Side-chain replacements in a minibinder against a DUF3052 domain-containing protein

The target is a DUF3052 domain-containing protein from Actinomycetes.

Target sequence: MAQQRTNPAAELGIEPGHVVQELGYRDDSGQELRDGIESIIGGKLLDEEFRGVPDIILLWHQTGNGDLTTAVLFATGSLADDGRIWLLTPKAGQAGYVDPVDIDDAARTTGLTRRDSIPVGKDWTGTPLAFPGDGEQ

Starting binder sequence: SPKLKKVKEVKLKDKDGNDVEVDVYLLVRRLKKKDGRVPVQVFALINLGDGDFKYLKSEDYEKPVSKKSMTVTLTVTVNGVTVTITVTVTL

Folding the sequences together gives this model.
């Protein structure tokens, strides 16, 4: 029986019942993570046409696939006040790698607090971005 | 899509000499008020076509909590062409 020793979604703090929207997914090696997330939340990821308020936005980005700061800025427009963006970028050494300096610049420009990046599955790095709390400005 | 407002058209030449139009948009965000004033961020973006937007710059402003609008002025450069945008935004 499968499974389950490592569900990459658990590393992202995703819980049953979370409303999770996915932006910028293009193809490729993220399917295991997406499947794991859907398993935890008991439903499908919402796509870019969702018009509600997600608790979590999975924001996939690779260098060369548009402007990172714009993508992050747009994600903030629908995110719940206590919600979180997980910025998913390729690991170092892979095509589409995103320099952490660019992630820092995007967070600063859009007014978000960045926390430490973590590995997510084999191919991805997750960087959490959120609105500042009362003591974080 | 976020609530963007088109505020300016910039006419440029492409590499073949054809006229093209690049539209500049603003996105305005209010932050938590502080000491009777509301911090306001204004982001300028351009539409590269088919909803493909690119961030150009942001400017920080503030307004008294009693004002429902403010005038913002910002200067952006698009492909070497510098334009100044003055617009009143309702908040």
């Amino acid at each position: 029986m499968a499974q389950q020793r490592t569900n990459p979604a658990a590393e992202l703090g995703i819980e049953p019942g979370h409303v999770v929207q996915e932006l910028g997914y293009r193809d490729d090696s993220g399917q295991e993570l997406r499947d794991g997330i859907e398993s935890i939340i008991g439903g499908k990821l919402l796509d870019e046409e969702f018009r509600g308020v997600p608790d979590i936005i999975l924001l996939w980005h690779q260098t060369g696939n548009g402007d990172l700061t714009t993508a992050v800025l747009f994600a903030t427009g629908s995110l719940a006040d206590d919600g979180r963006i997980w910025l998913l970028t390729p690991k170092a050494g892979q095509a589409g790698y995103v320099d952490p300096v660019d992630i820092d610049d995007a967070a600063r420009t859009t007014g978000l607090t960045r926390r430490d990046s973590i590995p997510v599955g084999k191919d991805w790095t997750g960087t959490p971005l959120a609105f500042p709390g009362d003591g974080e400005q | 899509s976020p609530k963007l407002k088109k505020v300016k058209e910039v006419k440029l030449k492409d590499k073949d000499g054809n006229d093209v139009e690049v539209d500049v948009y603003l996105l305005v965000r209010r932050l938590k008020k502080k000491d009777g004033r509301v911090p306001v961020q204004v982001f300028a973006l351009i539409n590269l076509g088919d909803g493909d937007f690119k961030y150009l710059k942001s400017e920080d402003y503030e307004k008294p909590v009693s004002k429902k609008s403010m005038t913002v002025t910002l200067t952006v450069t698009v492909n070497g062409v510098t334009v100044t945008i003055t617009v009143t935004v309702t908040l």

All structures and binding outcomes described here are computed predictions rather than measurements.

The first variant changes the binder's leucine 4 to aspartate and arginine 29 to glutamine. Leu4, in the first strand, rests on target Phe74, while Arg29, in the second, hydrogen-bonds to target Thr76 and the backbone of Thr110. Should these replacements be adopted, the target is predicted to be held more weakly than by the starting design. No reliable bound arrangement emerges. Aspartate is a poor partner for an aromatic ring and glutamine lacks arginine's reach, so either could be responsible.

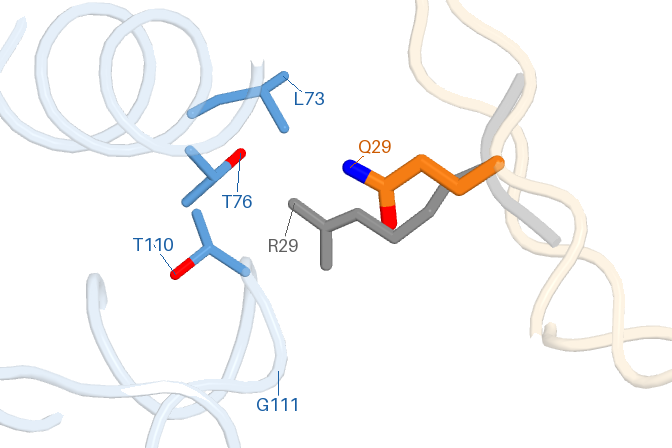
Arginine 29 to glutamine, superimposed on the earlier pose near target Leu73, Thr76, Thr110 and Gly111, with the old side chain gray, the new one orange and target residues blue. Dashes in these pictures mark polar contacts in a single prediction; the text follows the consensus of the predictions, so the two can differ.

Again from the starting design, the binder's lysine 67, in a loop, is changed to proline and its leucine 74, in the fifth strand, to isoleucine. Neither has a lasting contact with the target. Put simply, the pair is predicted to make this binder stick less tightly. The complex becomes uncertain, which the contacts do not explain; an effect on the binder's own fold is possible.

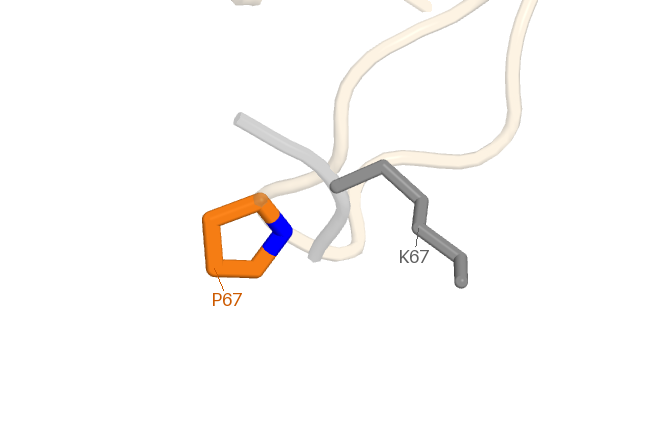
Lysine 67 to proline, with no target residue near enough to show.

Two replacements fall in the binder's fourth strand: phenylalanine 53 to asparagine and tyrosine 55 to serine. Phe53 lies against target Phe74, and Tyr55 covers target Thr69, Thr70 and Thr109, with a backbone hydrogen bond to Thr70. Under these replacements, the modelled interface becomes much weaker. The binder has no dependable placement, plausibly because small polar side chains leave a nonpolar surface uncovered.

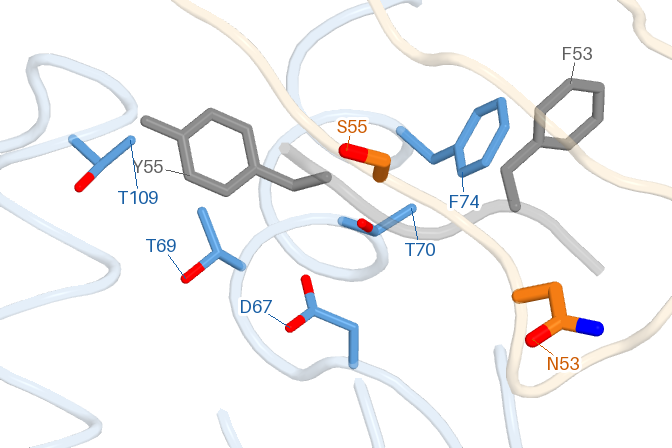
Tyrosine 55 to serine and phenylalanine 53 to asparagine, with target Asp67, Thr69, Thr70, Phe74 and Thr109.

In the binder's second strand, leucine 27, which lies against target Leu73 and Phe74, is changed to arginine. Given this replacement, the variant is expected to fall short of the best design so far, still the starting sequence, in binding the target. Its position on the target is unresolved. The likely cause is the cost of burying a charge against hydrophobic side chains.

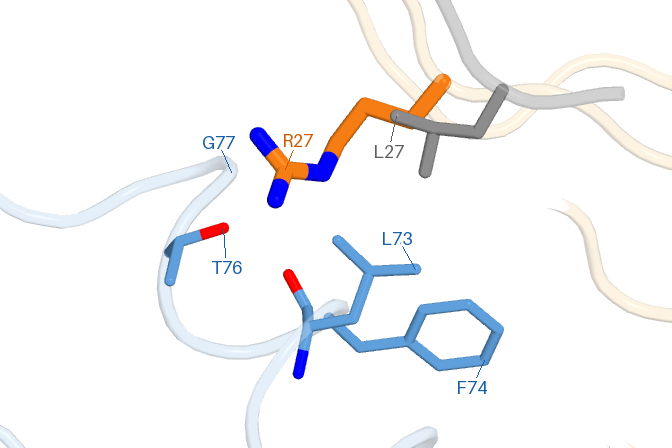
Arginine in place of leucine 27, superimposed on the earlier pose beside target Leu73, Phe74, Thr76 and Gly77.

Another variant changes the binder's arginine 29 to valine and lysine 54 to glutamate. Arg29 bonds to target Thr76 and Thr110, whereas Lys54, in the fourth strand, only grazes target Asp67 and Thr70. If these replacements are made, the binder is predicted to bind worse. No trustworthy complex results. The valine side chain cannot form hydrogen bonds and glutamate may repel Asp67, but the two effects cannot be separated.

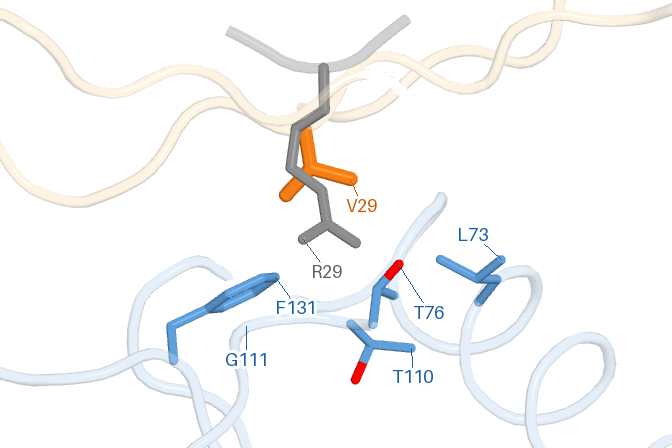
Arginine 29 to valine, with target Leu73, Thr76, Thr110, Gly111 and Phe131.

The binder's tyrosine 25, a second-strand residue without persistent target contact, is changed to phenylalanine. With this replacement in place, predicted binding is about the same as for the best design so far. Phe25 also stays off the target, suggesting that the hydroxyl matters little. The starting design is retained.

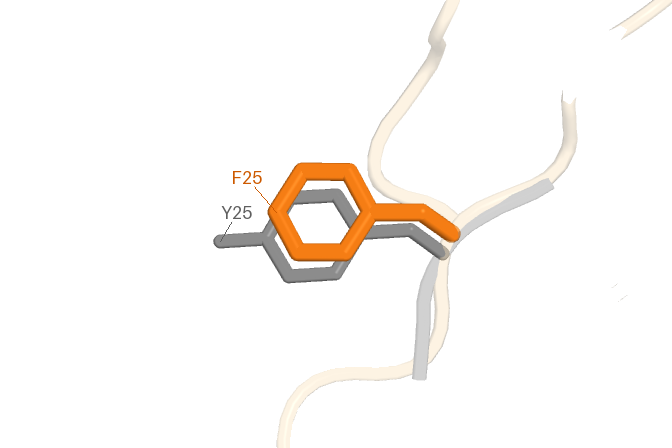
Tyrosine 25 to phenylalanine, with no target residue in range.

The binder's leucine 4 and phenylalanine 53, which both rest on target Phe74, are each changed to lysine. Should both be adopted, the target is expected to be held more weakly. The binder cannot be placed with confidence, probably because charged groups now flank a ring that had nonpolar neighbors.

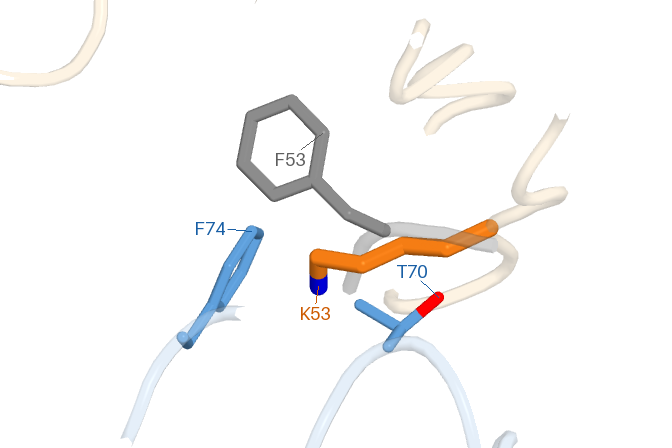
Phenylalanine 53 to lysine, overlaid on the earlier pose with target Thr70 and Phe74.

The next variant changes the binder's proline 2 to methionine and serine 58 to leucine. Pro2, in the N-terminal loop, touches target Phe74, and Ser58, in the fourth strand, brushes target Thr109. Put simply, the replacements make this binder stick far less tightly in the prediction. No clear binding mode remains. Methionine may loosen a terminus that proline held rigid, or leucine may crowd Thr109.

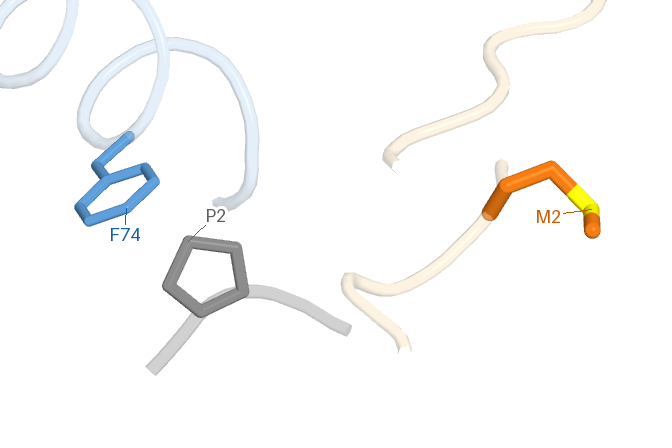
Proline 2 to methionine, overlaid on the earlier pose beside target Phe74.

The binder's glutamine 41 is changed to phenylalanine and phenylalanine 53 to isoleucine. Gln41, in the third strand, only just reaches target Thr109, while Phe53 sits against target Phe74. Under this pair, the interface is predicted to become much weaker. The bound geometry is uncertain. Both new residues are hydrophobic, so added nonpolar character alone seems insufficient, although either could be the poor fit.

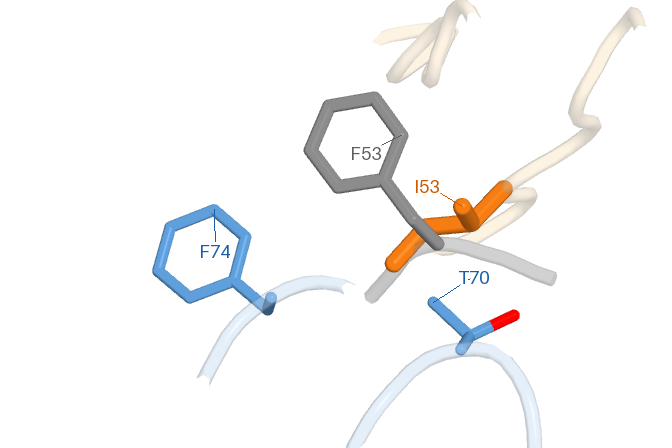
Phenylalanine 53 to isoleucine, with target Thr70 and Phe74.

The binder's glutamine 41, with its marginal contact to target Thr109, is changed to arginine on its own. Given this replacement, the variant is expected to surpass the best design so far in binding the target. Arg41 hydrogen-bonds to the backbone of target Arg108 and Thr109. These residues lie at the end of a helix, where exposed carbonyl oxygens probably suit a long, positively charged donor. This variant becomes the best design so far.

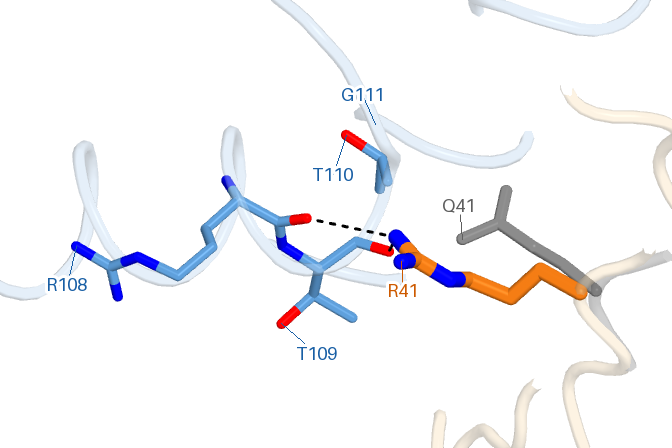
Glutamine 41 to arginine, with target Arg108, Thr109, Thr110 and Gly111.

On the Arg41 design, the binder's leucine 4, which rests on target Phe74, is changed to tyrosine. If this replacement is made, the binder is predicted to bind much worse. It no longer settles in a credible position. Together with the aspartate and lysine variants, this suggests that the site needs a nonpolar side chain of modest size.

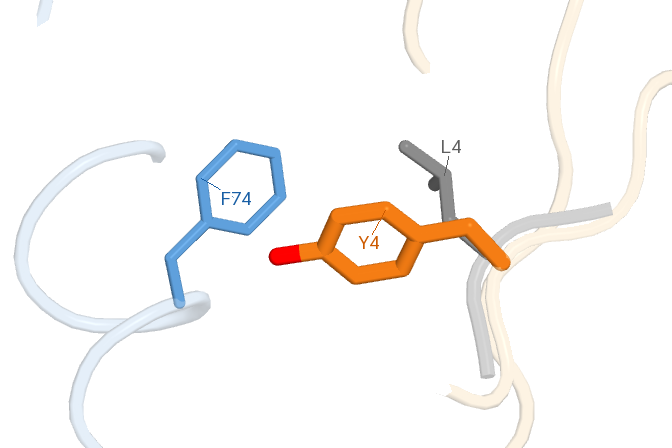
Leucine 4 to tyrosine, superimposed on the earlier pose next to target Phe74.

The binder's arginine 41 and phenylalanine 53 are each changed to tyrosine. The former bonds to the target backbone at Arg108 and Thr109, and the latter touches target Phe74. With both tyrosines in place, predicted binding is far weaker than for the best design so far. The complex is poorly defined. Losing the arginine's bonds may contribute, but the starting design manages without them, so a ring at 41 or a hydroxyl at 53 may also be unwelcome.

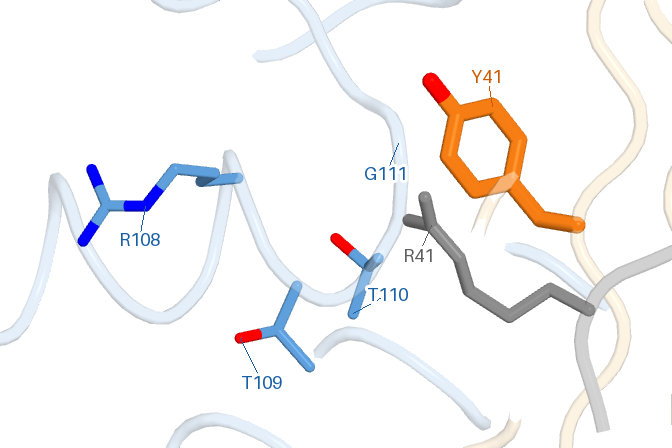
Arginine 41 to tyrosine, with target Arg108, Thr109, Thr110 and Gly111.

A further variant changes the binder's leucine 45 to proline and serine 58 to asparagine. Leu45, in the third strand, sits against target Thr70, Leu73 and Phe74; Ser58 lightly touches target Thr109. Should these replacements be adopted, the target is predicted to be held much more weakly. No convincing arrangement is found. Proline is the likelier cause, since it disrupts strand hydrogen bonding and removes a central hydrophobic side chain, but it is not tested alone.

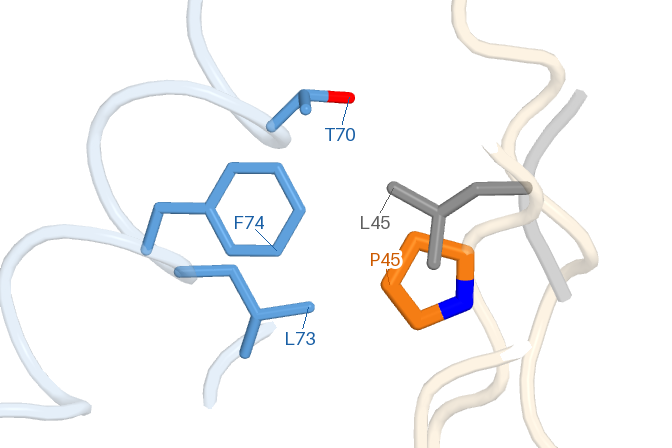
Leucine 45 to proline, with target Thr70, Leu73 and Phe74.

The binder's valine 22, a loop residue with no regular target contact, is changed to glutamate. Put simply, this is predicted to make the binder stick more tightly. Glu22 also stays clear of the target, but contacts shift elsewhere. Binder Leu4 gains target Leu73 and binder Phe53 gains Thr70, while binder Leu27 eases off Leu73, Lys54 leaves Asp67, and Tyr55 loses its backbone bond to Thr70. These shifts do not clearly explain the gain, which is presumably indirect. Glu22 is carried forward with Arg41.

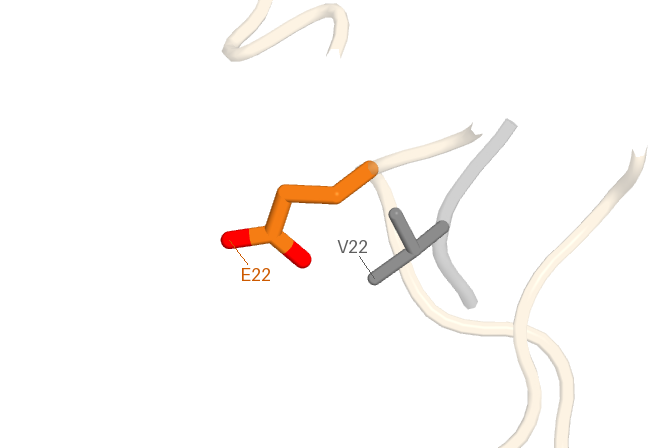
Valine 22 to glutamate, with no target residue close enough to appear.

The binder's leucine 27 is changed to tyrosine and valine 87 to alanine. Leu27 now only skims target Leu73 and Phe74, and Val87, in the sixth strand, makes no stable target contact. Given these replacements, the variant is expected to surpass the best design so far in binding. Tyr27 packs against Phe74, while Ala87 remains off the interface. A larger, uncharged ring may fill the space as arginine could not, although a contribution from Ala87 cannot be excluded. Both replacements are kept.

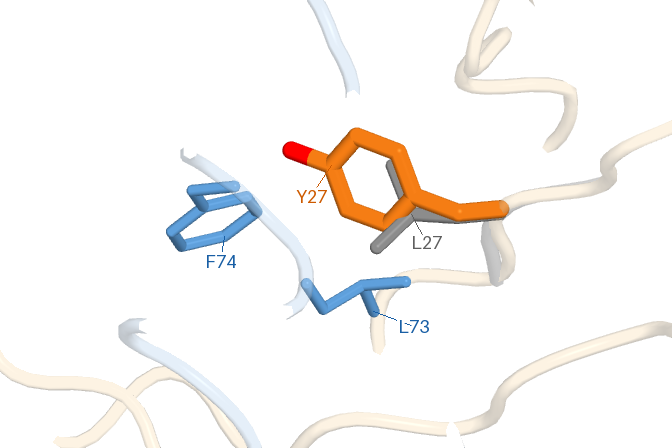
Leucine 27 to tyrosine, with target Leu73 and Phe74.

In the binder's third strand, phenylalanine 43, which spans target Leu73, Thr109 and Thr110, is changed to methionine. If this replacement is made, the binder is predicted to bind much worse. Met43 keeps Leu73 but loses both threonines. A slim, flexible side chain apparently cannot bridge the two target helices as the broad ring does.

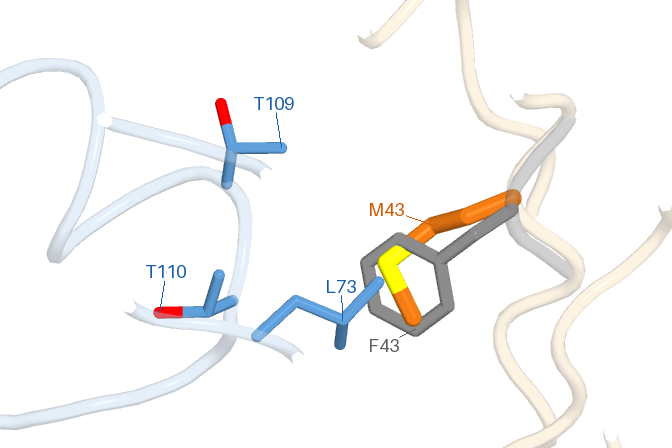
Phenylalanine 43 to methionine, with target Leu73, Thr109 and Thr110.

The binder's lysine 33, in a loop and without sustained target contact, is changed to threonine. With this replacement in place, predicted binding is weaker than for the best design so far. Thr33 makes no steady contact either. Binder Tyr27 gains target Leu73 and binder Arg29 gains Phe131, but Arg29 loses its hydrogen bond to Thr76, Leu4 leaves Leu73, and Phe53 leaves Thr70. The loop may help position nearby Arg29, although the link is uncertain.

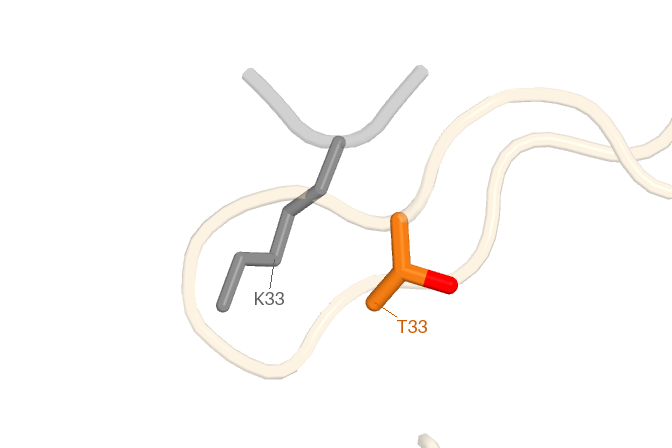
Lysine 33 to threonine, with no target residue nearby to draw.

The binder's phenylalanine 43, lying across target Leu73, Thr109 and Thr110, is changed to alanine. Should this replacement be adopted, the target is expected to be held far more weakly. No well-defined complex remains. A methyl group probably leaves a cavity between the helices, consistent with the methionine result.

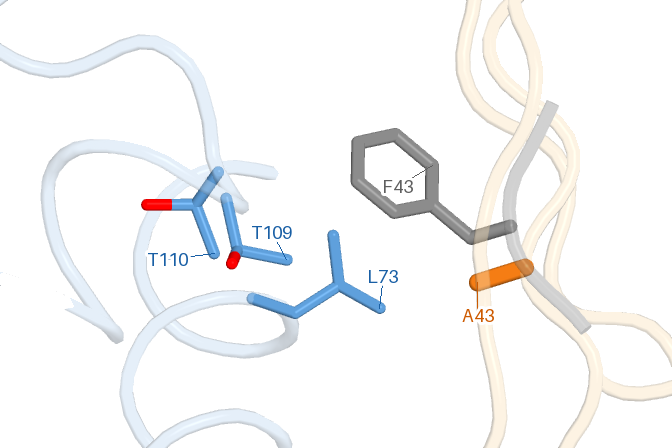
Phenylalanine 43 to alanine, with target Leu73, Thr109 and Thr110.

The binder's tyrosine 25 is changed to histidine and tyrosine 55 to valine. Tyr25 is off the interface, while Tyr55 at this stage touches target Thr69 and Thr109 and bonds through its backbone to target Asp67. Put simply, the pair is predicted to make this binder stick more tightly. His25 has no steady contact, whereas Val55 packs against Thr69 and Thr70 and forms backbone hydrogen bonds to both Asp67 and Thr70. Binder Arg29 gains target Phe131 and Lys54 regains Asp67, but Phe43 stops packing against Thr109, and Phe53 against Thr70 and Phe74. Compact, strand-favoring valine may let the backbone approach while keeping nonpolar bulk that serine lacks, though its effect is not isolated from that of His25. Both are kept.

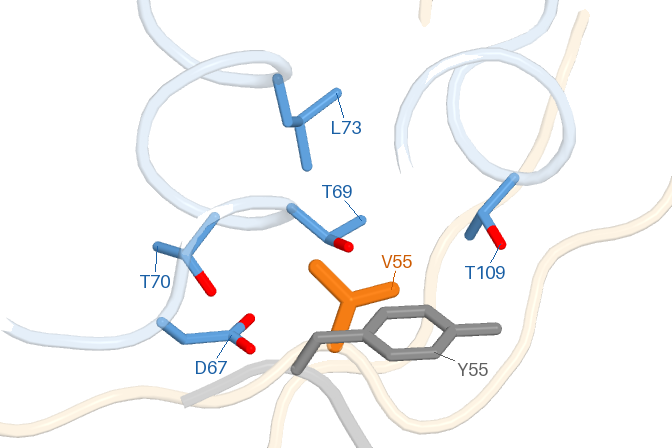
Tyrosine 55 to valine, with target Asp67, Thr69, Thr70, Leu73 and Thr109.

This variant is the best overall. It carries Glu22, His25, Tyr27, Arg41, Val55 and Ala87, has a confidently modelled interface, and is predicted to bind far better than the starting design.

Final binder sequence: SPKLKKVKEVKLKDKDGNDVEEDVHLYVRRLKKKDGRVPVRVFALINLGDGDFKVLKSEDYEKPVSKKSMTVTLTVTVNGVTVTITATVTL

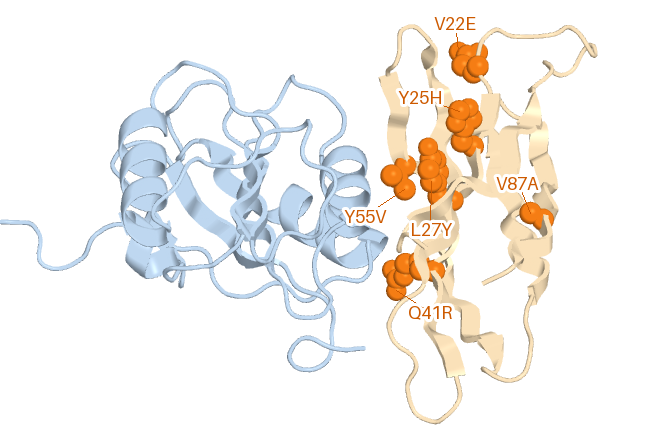
The final complex, with the target pale blue, the binder pale orange and side chains that differ from the start as orange spheres.

The predictions favor a binder that covers target Leu73 and Phe74 with uncharged, largely nonpolar side chains: leucine at 4 and 45, tyrosine at 27, and phenylalanine at 43, which also reaches target Thr110. Around this patch they favor long hydrogen-bond donors, with Arg29 reaching target Thr76 and the Thr110 backbone, and Arg41 the backbone of target Arg108 and Thr109. The fourth strand lies close to the target, with the backbone of Phe53 and compact Val55 bonding to target Thr70, Val55 also to Asp67, and small Ser58 to the Thr109 backbone. At the rim, binder Lys3 forms a salt bridge with target Asp81, and Lys3, Arg29 and Leu31 meet target Phe131.

The predictions disfavor charge beside target Phe74, tyrosine at binder position 4, and methionine or alanine at 43. Proline at 45, aromatic rings at 41, and replacements of Arg29, Phe53 or Ser58 also appear unfavorable, although these occur only in paired variants. Loops away from the target still matter, with glutamate favored over valine at 22 and lysine over threonine at 33.